# Recognition of a dirigent protein by a helical minibinder

The surface covered in this study combined loops and strands of a dirigent protein from Kadsura heteroclita. It presented exposed nonpolar side chains, backbone groups available for hydrogen bonding, and positively charged lysines. A 66-residue minibinder lay against it with two helices.

Target sequence: MATFFSSSSSLFAFVFFLAHHAPTAASTHYHNHHKLKTLNFSLFQQETTNKTGFVIVKGVEAGTAPNFALPFGSMVVSMDPLTLKPDPSSEVAGVLEGTFIASTLDGLRNLAILTLRIKQVMGHEGWVYILGSVHNTKVSVVPVVGGTGDFLFVQGYVTYSPVSLKPPSFTYKFEFNLFWPPYATPGSY

Starting binder: SKLEALEDFLKILRDQLKEVKSELEEYKKENGADDDDSFVKKEKESIKQLKKMIKKTEEQIKKVKA

All structures and binding outcomes were computed rather than measured.

In the starting model, binder helix 1 ran from the target's T64–F68 loop, past T137 and K138, to the S164–P167 segment. Helix 2 returned from that segment to the same loop. Each variant was built on the working design, the best so far, and compared with it. Substitutions always refer to the binder.

## 1. I12K, L50F and T57D

The variant carrying I12K, L50F and T57D was predicted to bind more weakly than the starting design. On helix 1, I12 had grazed target T137. On helix 2, L50 had rested against target L165 and P167, and T57 had hydrogen-bonded to target N67. The variant could not be placed reliably, so the separate effects of the new charges and the bulkier ring remained unknown.

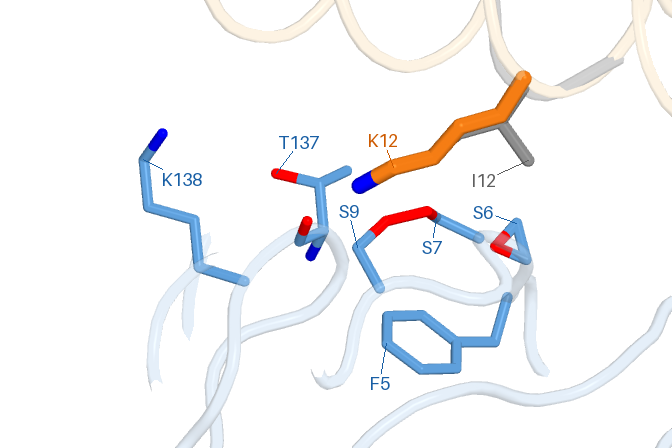
I12K overlaid on the earlier pose near target T137 and K138, with the old side chain gray, the new one orange and target residues blue. In every panel, a dashed line is a polar contact in that particular model; the text counts only contacts that most of the models share.

## 2. K56H, T57A and Q60E

Combining K56H, T57A and Q60E on helix 2 scored below the starting design. All three original residues had met target N67, and Q60 had also hydrogen-bonded to the backbone of target A65 and N67. Alanine lacks threonine's hydroxyl, and glutamate lacks glutamine's donor group. Lost hydrogen bonding was therefore a plausible cause, although the new binding geometry was uncertain.

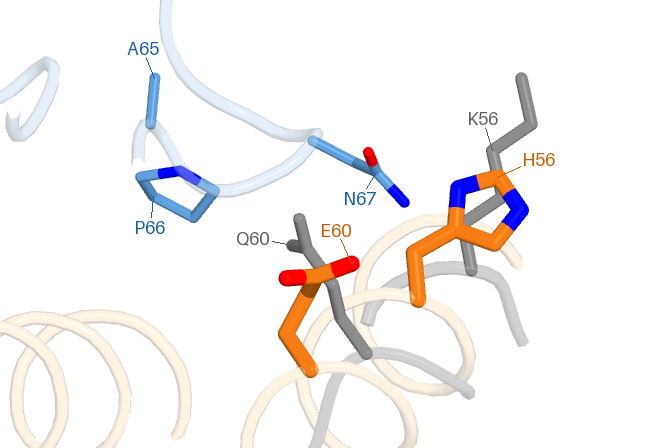
Q60E and K56H beside target A65, P66 and N67.

## 3. Q60L

Q60L alone was predicted to weaken binding. Leucine is similar in size to glutamine and could in principle still lie against target P66, but its side chain cannot hydrogen-bond to the loop backbone. No dependable pose emerged. This isolated substitution suggested that the loop needed a polar partner here.

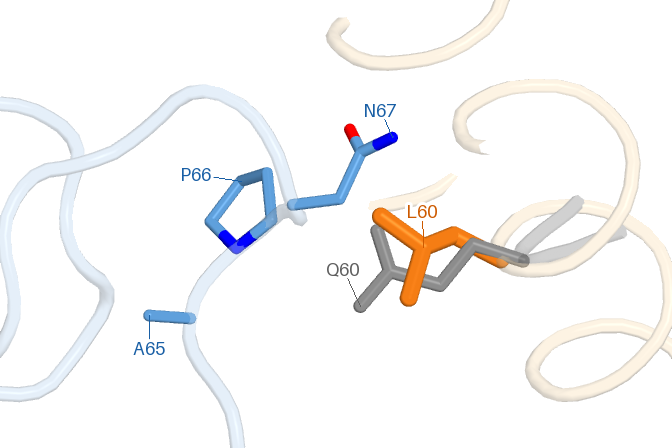
Q60L overlaid on the earlier pose at target A65, P66 and N67.

## 4. D8L, F9V and Q16V

With D8L, F9V and Q16V on helix 1, the binder scored below the starting design. D8 had formed a salt bridge with target K138, F9 had lain against target F68 and T137, and Q16 had hydrogen-bonded to the backbone of target L165. The substitutions removed a charge, a ring and an amide together. Any of these losses might explain the result, and the pose was unresolved.

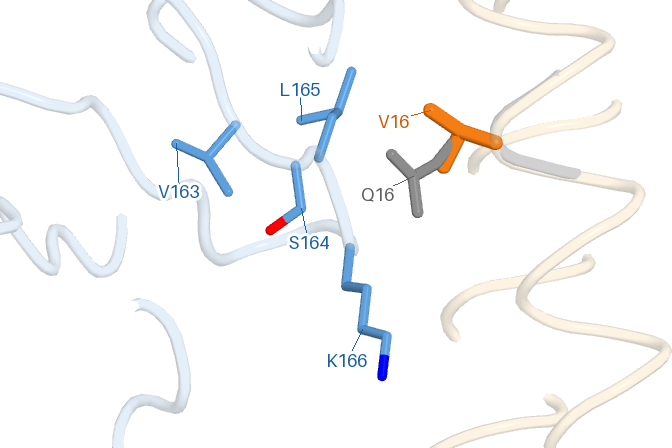
Q16V overlaid on the earlier pose along target V163–K166.

## 5. Q16S

The single substitution Q16S was predicted to bind much more tightly, and the variant became the working design. Serine kept the hydrogen bond to the target L165 backbone while giving up glutamine's packing against S164 and L165. Elsewhere, binder D8 gained contact with target T137, and binder E19 formed a salt bridge with target K166 as E43 lost one. The shorter side chain may have let helix 1 seat more comfortably against the strand.

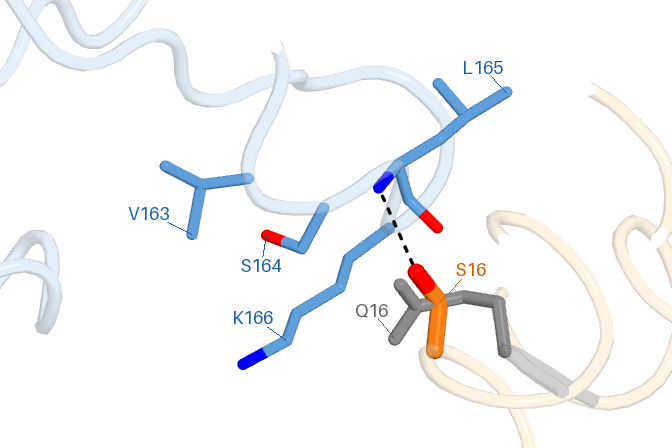
Q16S beside target V163, S164, L165 and K166.

## 6. V20Y, S46D and Q60N

V20Y, S46D and Q60N together scored far below the working design. V20 had touched target K166, while S46 and Q60 had hydrogen-bonded to the backbone of target P167 and N67, respectively. Tyrosine may have crowded the site, aspartate cannot normally donate a hydrogen bond, and asparagine has less reach than glutamine. Without a trustworthy pose, these explanations could not be separated.

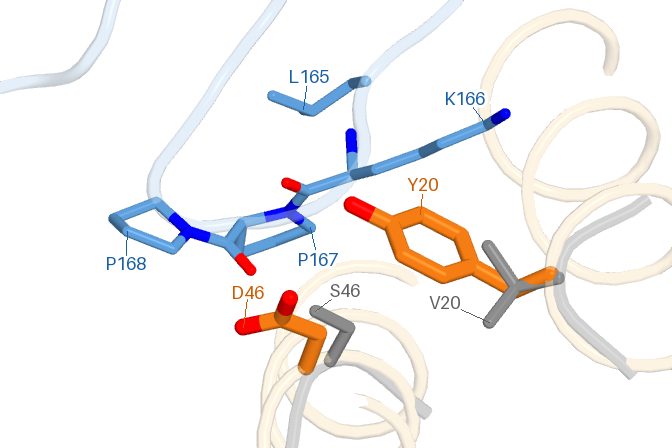
V20Y and S46D overlaid on the earlier pose near target L165–P168.

## 7. I12V, L13M and Q49R

Much weaker binding was predicted for I12V, L13M and Q49R. I12 had lain against target P162 and S164, whereas valine made no persistent contact. M13 only brushed target L165, against which L13 had packed, and binder M53 lost its contact there too. R49 kept target P167 and added P168, and binder Q60 gained hydrogen bonds to the target loop. These gains apparently failed to offset looser packing along the strand.

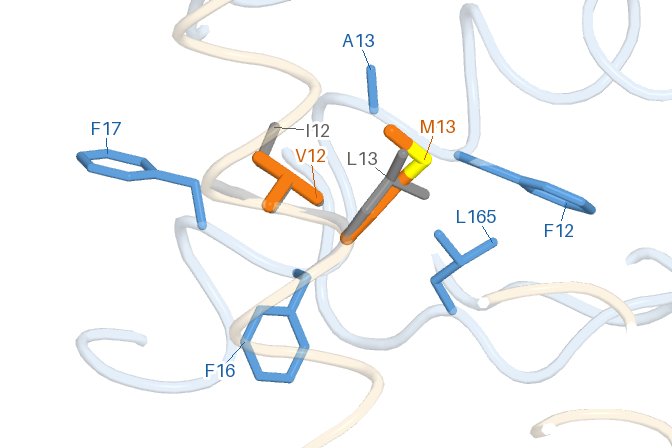
I12V and L13M near target F12, F16 and L165, with the old binder overlaid on the new pose.

## 8. S16F, L50V and M53V

The combination of S16F, L50V and M53V scored far below the working design and had no well-defined placement. Phenylalanine put a large ring where serine had bonded to the target L165 backbone. On helix 2, the valines shortened side chains that had reached target P167 and L165. Crowding on one helix and gaps on the other were both possible.

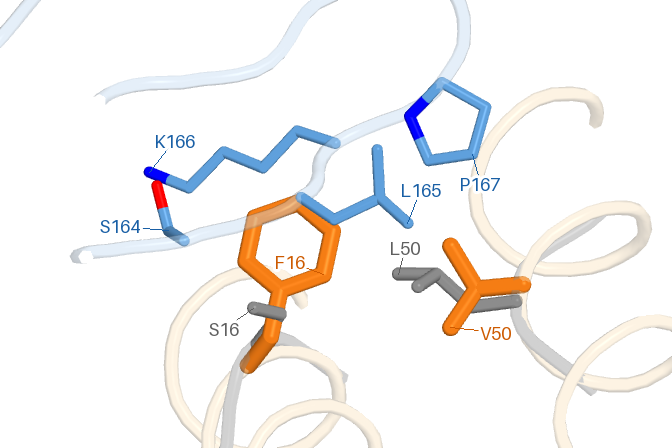
S16F and L50V overlaid on the earlier pose along target S164–P167.

## 9. D8E, S16L and E19D

D8E, S16L and E19D were predicted to bind far more weakly. D8 had engaged target T137 and K138, and E19 had paired with target K166. Both substitutions preserved charge but altered reach, while leucine removed the hydroxyl facing the target L165 backbone. The result fitted a preference for a small polar residue at position 16, though the uncertain pose and accompanying changes left this unproven.

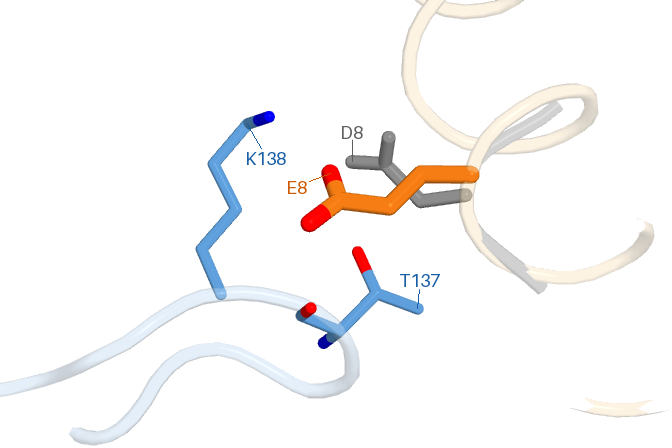
D8E overlaid on the earlier pose beside target T137 and K138.

## 10. A5H, F9I and Q60S

A variant with A5H, F9I and Q60S scored far below the working design, and its pose shifted. H5 pressed against target L108, which alanine had only grazed. I9 met target P66 instead of the F68 and L165 contacted by phenylalanine, and S60 lost glutamine's hold on target N67. Binder M53 gained target F68, but binder K2 and L6 lost contacts with T64 and P66. The new packing seemed a poor exchange for the original grip on the loop.

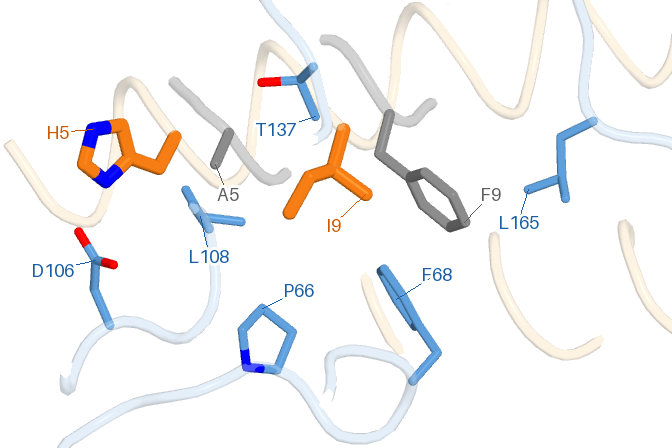
F9I and A5H among target P66, F68, L108, T137 and L165.

## 11. I12L, E43D and S46A

I12L, E43D and S46A gave tighter predicted binding and were carried forward. L12 kept contact with target S164 but not P162, and neither acid at position 43 consistently reached the target. A46 traded serine's backbone hydrogen bond for packing against target P167, while binder S16 settled against target L165. A closer fit may have helped, as may the helix-forming tendency of leucine and alanine, but no substitution was tested alone.

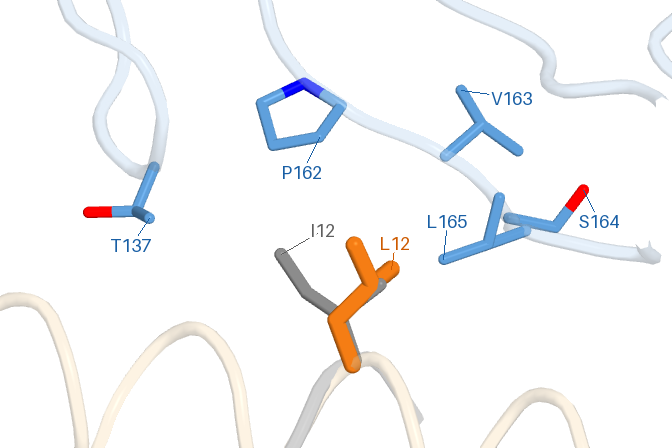
I12L near target T137 and P162–L165.

## 12. K2I, L13A and Q49E

Adding K2I, L13A and Q49E scored above the working design, and all three were kept. I2 stayed against target P66 but lost lysine's hydrogen bond to the T64 backbone. A13, like the leucine before it, only skimmed target L165, and E49 retained target P167.

Nearby, binder L12 moved from target S164 to L165. Binder D43 formed a salt bridge with target K166 and A46 packed against that lysine, while E19 let go of it. The gain may have arisen from this rearrangement, since the substituted residues found no new partners.

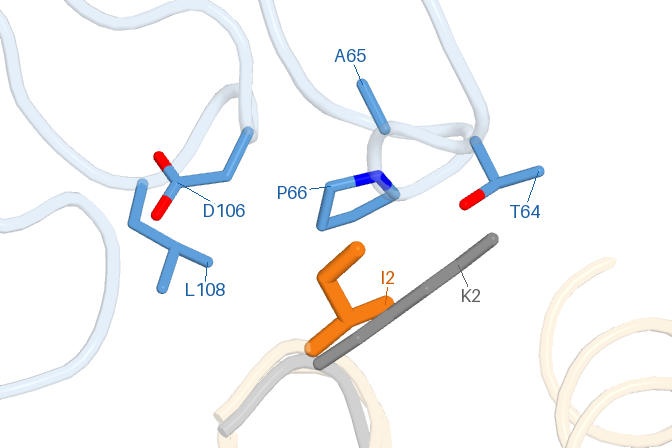
K2I beside target T64, A65 and P66.

## 13. I2L, E4I and S16F

Predicted binding was far weaker with I2L, E4I and S16F, and the binder's position was uncertain. I2L was a conservative change beside target P66, but E4I removed the acid paired with target K138. S16F again replaced the hydroxyl at target L165 with a bulky ring. The latter two were the likelier causes.

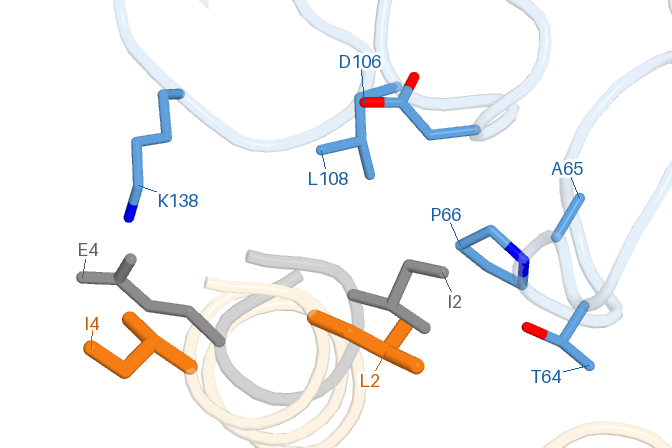
I2L and E4I overlaid on the earlier pose near target P66 and K138.

## 14. D43N

D43N scored about level with the working design and was not adopted. A hydrogen bond to target K166 replaced the salt bridge. A neutral polar partner apparently sufficed here, perhaps because binder E23 also supplied negative charge to that lysine.

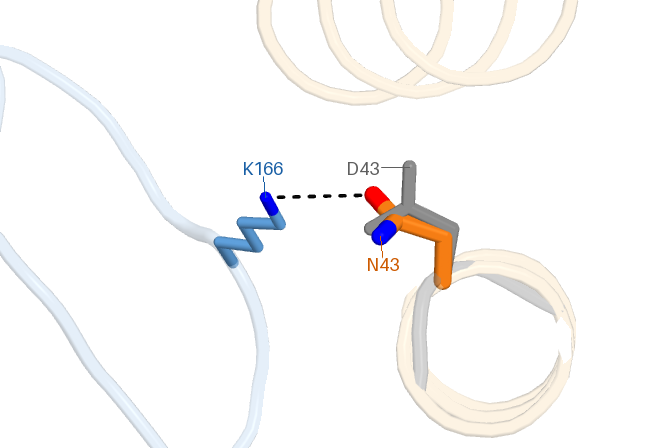
D43N beside target K166, with the old binder overlaid on the new pose.

## 15. A5S, V20I and E23S

A5S, V20I and E23S left predicted binding essentially unchanged, so the working design stood. S5 gained a hydrogen bond to target T137, and I20 preserved valine's contact with target K166. S23 gave up the salt bridge to that lysine, and binder M53 lost target P167. These changes may have cancelled, or each may have mattered little.

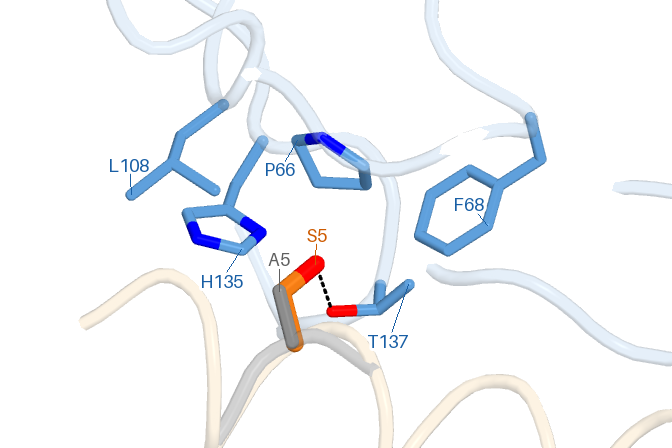
A5S among target P66, F68, L108, H135 and T137.

## What the target favored

The best design was variant 12, which carried K2I, I12L, L13A, Q16S, E43D, S46A and Q49E. It had a confidently modelled interface and was predicted to bind much more tightly than the starting design.

Final binder: SILEALEDFLKLARDSLKEVKSELEEYKKENGADDDDSFVKKDKEAIKELKKMIKKTEEQIKKVKA

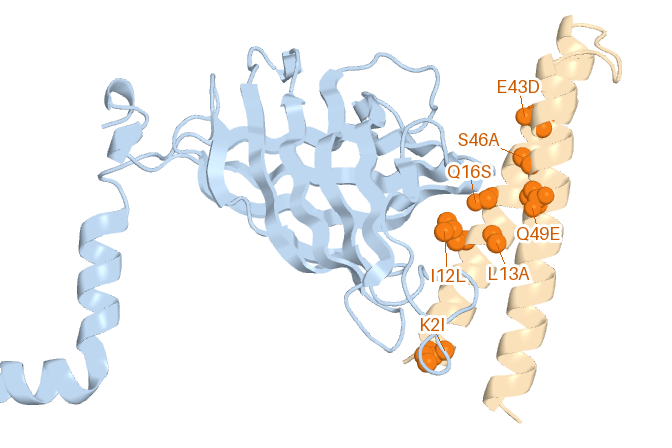
The final complex, with the target pale blue, the binder pale orange and side chains that differ from the start as orange spheres.

The predictions favored a small hydrogen-bonding residue at binder position 16, facing the target L165 backbone, and glutamine at position 60, facing the A65–N67 loop, where T57 also bonded. Single substitutions supported the choices at 16 and 60.

The other preferences were inferred from contacts and combined changes. Nonpolar binder side chains covered the target's nonpolar patches: I2 and L6 at P66, F9 at F68 and L165, L12 and L50 at L165, and A46, L50 and M53 at P167. Acids at binder positions 4 and 8 complemented target K138. Target K166 was less demanding, tolerating the loss of either acid at binder 23 or 43 in separate variants.

The predictions argued against bulky or nonpolar residues at position 16, replacing Q60, and, more tentatively, shrinking the nonpolar side chains at 9, 12, 50 and 53.